Mutating an antibody Fv against 7,8-dihydroneopterin aldolase

The target was 7,8-dihydroneopterin aldolase.

Target sequence: MTANDAIHVRGLRLWAHVGVLEQERRDGQWFSLDISLWTDLSSAAAADDLAGSMDYSLAIRSLQALAREIRCLTIEHFSDRVLDRLEQLYGAVPMRLTLSKCAAPVPGFDGVVAVERARHGAP

Starting Fv, numbered sequentially along each chain: VH: QVQLVQSGAEVKKTGSSVKVSCKASGYRSSVYYIHWVRQAPGQALEWMGHFRAHKNEAKYNDKFKGRVTLTVDRSMSTAYMELSSLRSEDTAMYYCKTWQVTYDYWGQGTMVTVSS VL: DIVMTQSPDSLAVSLGERATINCKSSQSLFDSDIGLQLLTWYQQKPGQPPKLLIYWASSRASGVPDRFSGSGSGTDFTLTISSLQAEDVAVYYCQNSYSSPYTFGQGTKVEIK

Every structure and binding outcome here came from prediction, and nothing was measured.

In round 1, light-chain S62L made essentially no difference to predicted binding. The serine, in CDR-L2, had hydrogen bonded to target S43, whereas the leucine lay against S43 and G52. A small polar contact seemed to have been traded for a nonpolar one of similar worth. The starting design remained the template, the best design so far and the basis for the next mutation.

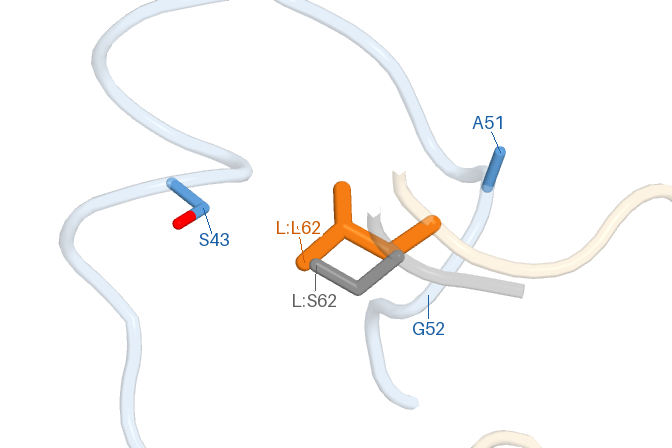
Light-chain S62L near target S43, A51 and G52, with the old side chain gray, the new one orange and target residues blue. These views use one predicted model apiece and draw its polar contacts as dashes; only those that persist from model to model count as bonds in the text.

Round 2 combined heavy-chain Y32A, K55M and V101I with light-chain L36R, for a large predicted loss. In the template, heavy-chain Y32 had rested on target H120 and G121, and heavy-chain K55 had formed salt bridges with target D80 and D84. Heavy-chain V101 had met target Y90 through packing and a backbone hydrogen bond, while light-chain L36 had touched target L58. The variant could not be placed reliably on the target. Removing a charge that complemented an acidic patch was one plausible cost, but no single mutation could be blamed, and none was kept.

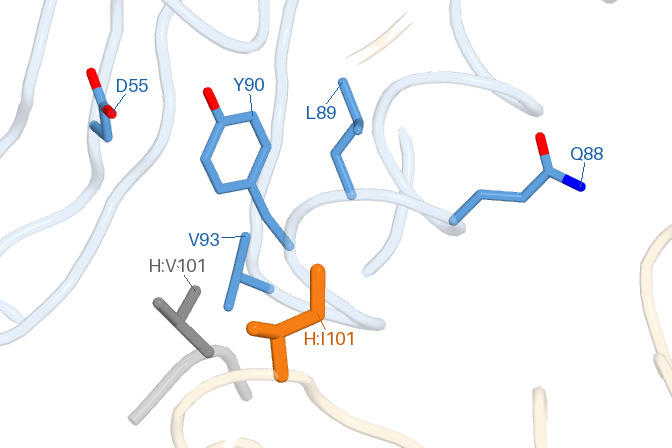
Heavy-chain V101I with target D55, Q88, L89, Y90 and V93.

Light-chain I34V, in round 3, left the prediction about level. The isoleucine in CDR-L1 had contacted target Q88 and L89, and the valine, one carbon smaller, reached only L89. This suggested that the hydrophobic contact with L89 was the more useful part. The template kept its isoleucine.

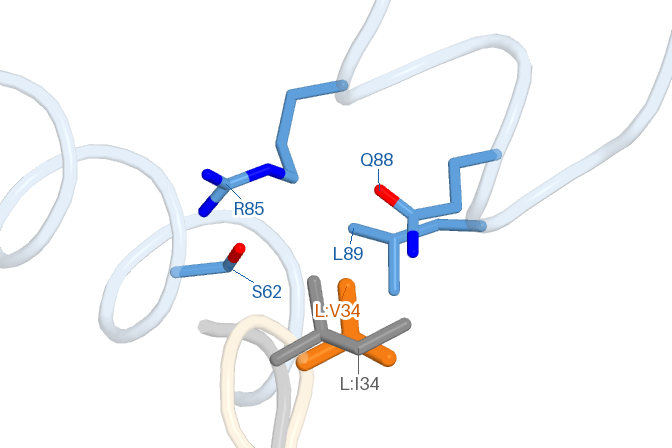
Light-chain I34V beside target S62, R85, Q88 and L89.

Round 4 tested heavy-chain Y32P and produced a clear predicted loss. The tyrosine in CDR-H1 had covered target H120 and G121, but with proline no dependable binding arrangement emerged. Proline lacks a backbone NH and restricts the shapes a loop can take, so it may have disturbed CDR-H1 as well as removing the ring's contacts. It was dropped.

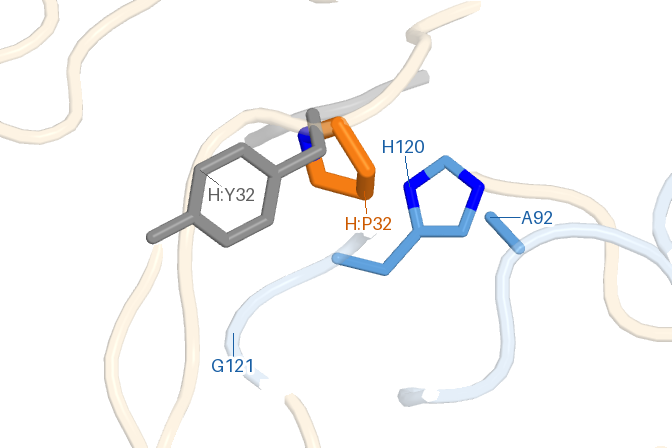
Heavy-chain Y32P near target A92, H120 and G121.

Round 5 took light-chain L36R alone, and the result was a predicted loss. Leucine in CDR-L1 had made a hydrophobic contact with L58 on a target helix, and the arginine variant had no trustworthy placement. A long, charged side chain was probably a poor partner for L58, especially with the target's own R61 nearby. The mutation was rejected, though its cost fell short of the whole loss in round 2.

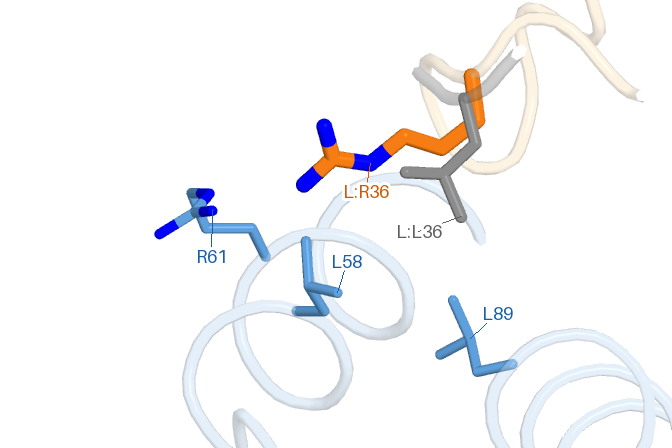
Light-chain L36R with target L58, R61 and L89.

In round 6, light-chain I34Y brought a large predicted loss. Isoleucine had fitted against target Q88 and L89, whereas tyrosine left the position of the Fv uncertain. Since the smaller valine had been tolerated, the likeliest reading was that this spot against the helix had too little room for an aromatic ring. The template was unchanged.

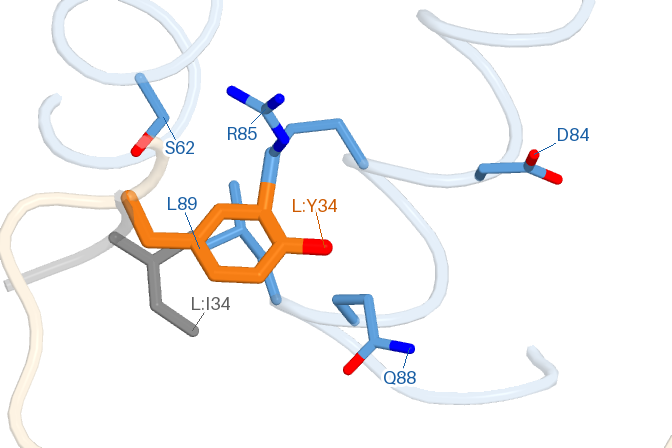
Light-chain I34Y among target S62, D84, R85, Q88 and L89.

In round 7, heavy-chain V101Y gave a clear predicted gain. The valine in CDR-H3 had packed against target Y90 and shared a backbone hydrogen bond with it. Tyrosine preserved both and extended to a second target loop, lying against S53 and M54 and hydrogen bonding to the backbone of S53 and D55. Heavy-chain Y103 also picked up a hydrogen bond to the backbone of target D40. Tyrosine likely suited the site because its ring filled space beyond the reach of valine and its hydroxyl found polar partners at the far end. This variant became the template.

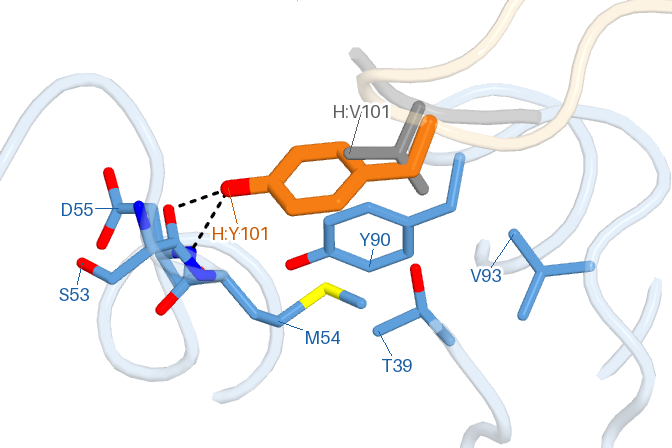
Heavy-chain V101Y with target T39, S53, M54, D55, Y90 and V93.

Round 8 introduced heavy-chain R28Q, Y32K, W99I and Y101L, which together caused a large predicted loss. In the template, R28 had touched target P94 and P123, and Y32 had touched target H120 and G121. Heavy-chain W99 had spread across target L89, Y90 and G91, with a backbone hydrogen bond to A92, and Y101 had linked two target loops. No convincing complex was modelled for the variant. Shrinking both CDR-H3 aromatics probably removed much packing, and leucine has no hydroxyl, but the CDR-H1 mutations may also have contributed. All were discarded.

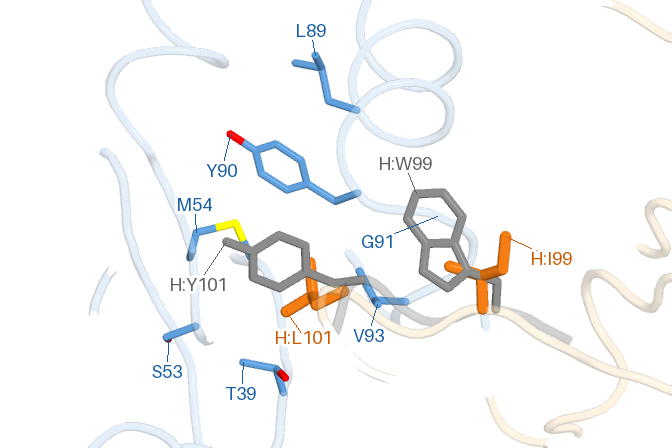
Heavy-chain Y101L and W99I with target T39, S53, M54, L89, Y90, G91 and V93.

Heavy-chain Y27Q, R28W and Y32L went in with light-chain I34T in round 9, and the predicted loss was large. Heavy-chain Y27 had lain on target A3 and hydrogen bonded to N4, with R28 and Y32 placed as before. Light-chain I34 had contacted target R85, Q88 and L89. The variant's binding geometry was too uncertain to read. Reshaping CDR-H1 or setting a polar threonine against L89 could each have hurt, and the round could not separate them. The template stood.

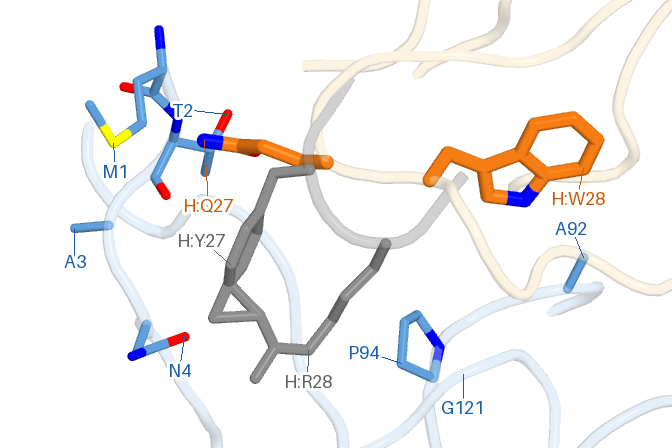
Heavy-chain R28W and Y27Q, laid onto the earlier design's pose, with target M1, T2, A3, N4, A92, P94 and G121.

Round 10 joined heavy-chain R28G, Y32D and Y33L with light-chain I34V, yielding a predicted gain. On the heavy chain, G28 only grazed target P94 and H120, where arginine had packed against P94 and P123. D32 gave up the tyrosine's contact with target G121 but stayed against H120 and added a hydrogen bond to its backbone. L33 rested on target E87 as tyrosine had, and S30 newly touched H120. Light-chain V34 kept target L89 while losing R85 and Q88. A closer fit around H120 was a reasonable explanation, although no individual mutation could take the credit. All four passed into the new template.

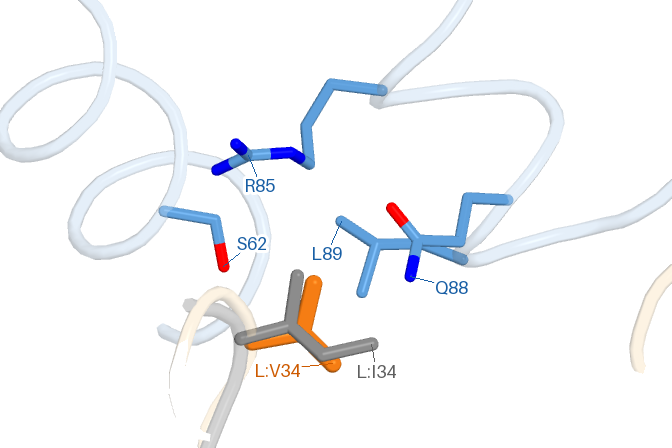
Light-chain I34V next to target S62, R85, Q88 and L89.

In round 11, light-chain Y98L produced neither a predicted gain nor a loss. This CDR-L3 position had no consistent contact with the target as either residue. The hydrogen bond from heavy-chain Y27 to target N4 disappeared without evident cost, and the mutation was not adopted.

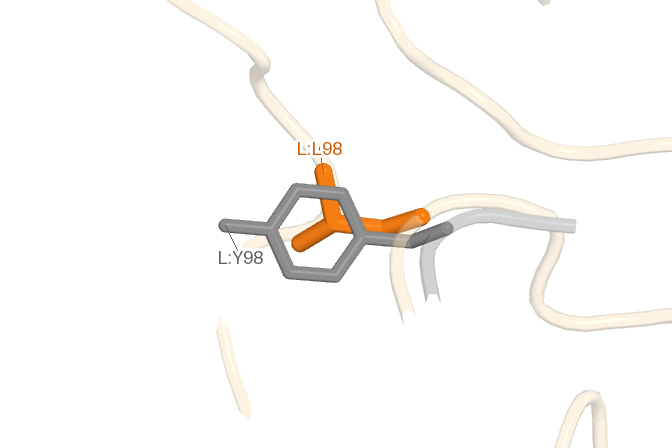
Light-chain Y98L, with no target residue close enough to draw.

Predicted binding also held steady with light-chain S99E in round 12. Neither serine nor glutamate engaged the target from this part of CDR-L3, so the added charge apparently had no partner to attract or repel. Serine stayed in the template.

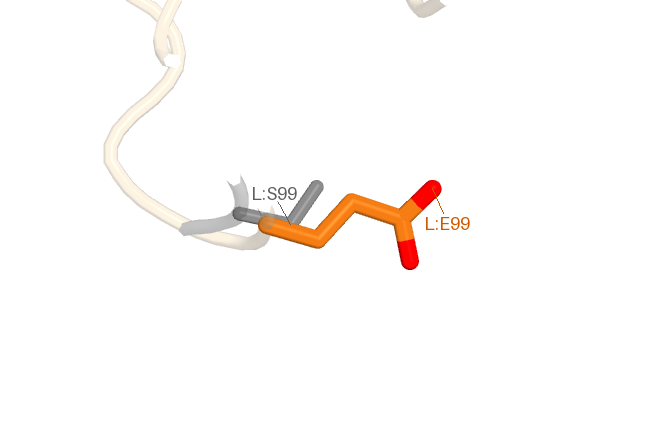
Light-chain S99E, with no target residue in drawing range.

Round 13 tried light-chain S97T, a neutral mutation in the prediction. Both residues stayed clear of the target, although light-chain W56 lost its packing against target L89. Like the previous two rounds, this suggested that CDR-L3 had little direct part in binding, and the template was left alone.

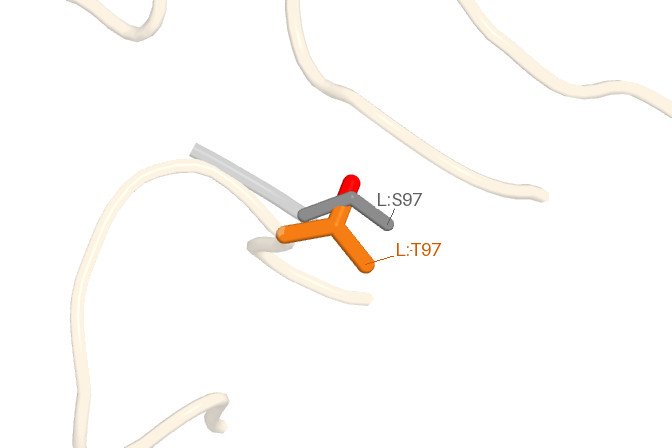
Light-chain S97T, with no target residue near enough to show.

With heavy-chain D32V, round 14 registered a clear predicted loss. Valine still touched target H120, but its side chain could not replace the aspartate's hydrogen bond to the backbone there. Heavy-chain L33 gained contact with target A92, while the bond from heavy-chain Y27 to N4 and the packing of light-chain W56 on L89 were lost. Each of those had vanished before without penalty, which pointed to the aspartate's hydrogen bond as the likely difference. D32 was retained.

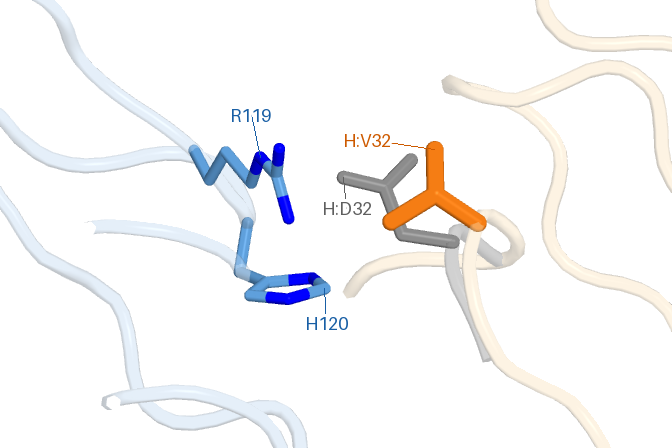
Heavy-chain D32V beside target R119 and H120.

In round 15, light-chain S62Y left predicted binding much as it was. The serine by then only brushed target S43, and tyrosine packed against it. Elsewhere, heavy-chain L33 gained contact with target G91, and heavy-chain Y103 lost its hydrogen bond to the backbone of target D40. As with leucine in round 1, extra bulk here seemed to earn nothing overall, and it was not carried forward.

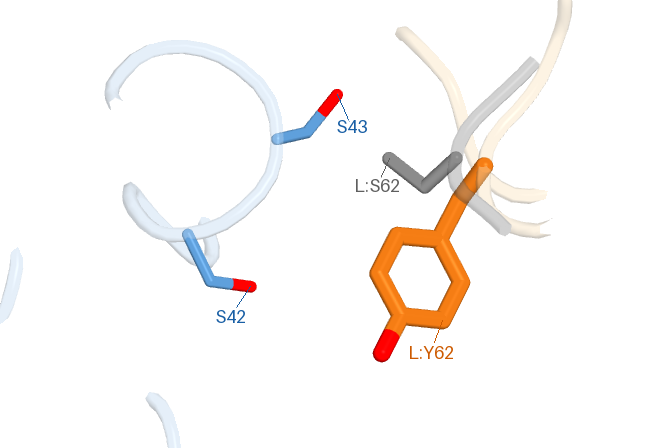
Light-chain S62Y near target S42 and S43.

Round 16 made light-chain L38I, with no appreciable predicted change. The leucine in CDR-L1 had only just reached target Q88, and isoleucine made no lasting contact. Heavy-chain Y27 again lost its hydrogen bond to target N4. Such marginal contacts appeared dispensable, and the template remained the same.

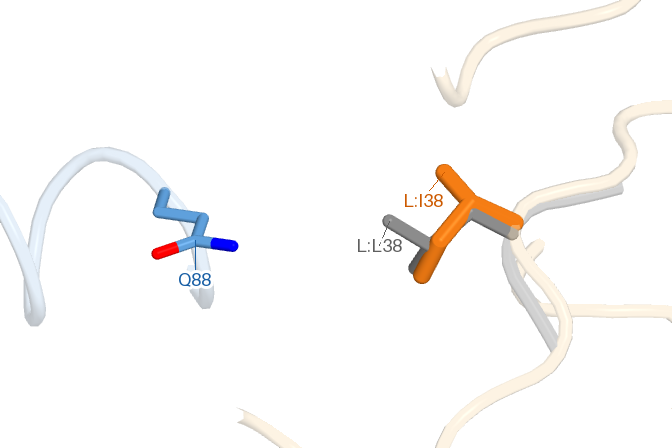
Light-chain L38I and target Q88.

In round 17, light-chain L38A delivered a predicted gain. Alanine gave up the leucine's faint contact with target Q88 and made none of its own, so its direct contacts did not explain the result. However, light-chain D33 began to pack against target R85, and light-chain W56 gained a hydrogen bond to the backbone of target L89 while losing contact with L58. Since the leucine-sized isoleucine had not helped, removing bulk may have let neighbouring residues settle against the helix. The mutation was kept.

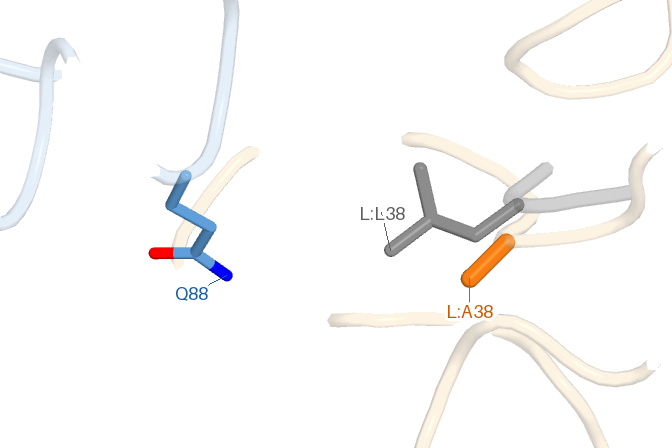
Light-chain L38A and target Q88.

That variant was the best overall, with a confidently modelled interface and a large predicted gain over the start. It carried heavy-chain R28G, Y32D, Y33L and V101Y, and light-chain I34V and L38A.

Final Fv: VH: QVQLVQSGAEVKKTGSSVKVSCKASGYGSSVDLIHWVRQAPGQALEWMGHFRAHKNEAKYNDKFKGRVTLTVDRSMSTAYMELSSLRSEDTAMYYCKTWQYTYDYWGQGTMVTVSS VL: DIVMTQSPDSLAVSLGERATINCKSSQSLFDSDVGLQALTWYQQKPGQPPKLLIYWASSRASGVPDRFSGSGSGTDFTLTISSLQAEDVAVYYCQNSYSSPYTFGQGTKVEIK

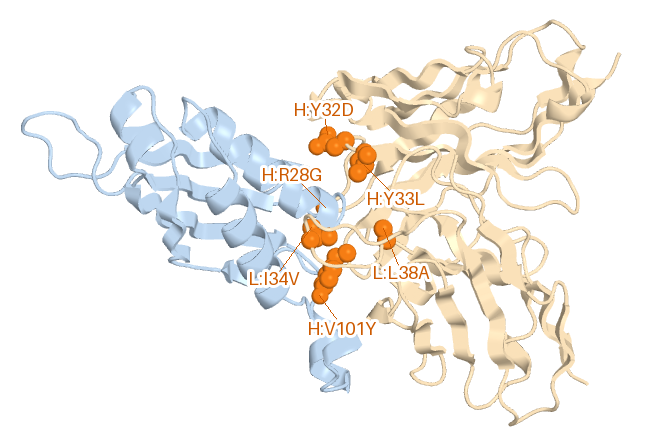
The final complex, with the target pale blue, the Fv pale orange and side chains that differ from the start as orange spheres.

The predictions favored a binder whose CDR-H3 followed target L89 to V93, with heavy-chain W99, Q100 and Y101 supplying packing and hydrogen bonds to the target backbone. The best-supported choice was tyrosine at heavy-chain 101, long enough to reach target S53 to D55 and able to hydrogen bond there. At target H120, the hydrogen-bonding aspartate at heavy-chain 32 was preferred to valine. Heavy-chain R52 and K55 answered the acidic patch of target D80, D84 and E87 with positive charge despite nearby R119, while heavy-chain H54 bonded to E87 and R119, though none of these was tested alone.

On the light chain, the predictions favored modest hydrophobic side chains, with valine or isoleucine at 34 against target L89 and leucine at 36 against target L58. They also favored a small residue at light-chain 38, whereas the mutations tried at light-chain 62 and 97 to 99 mattered little. They argued against tyrosine at light-chain 34, arginine at light-chain 36, proline or valine at heavy-chain 32 and, less certainly, shrinking the aromatic residues of CDR-H3.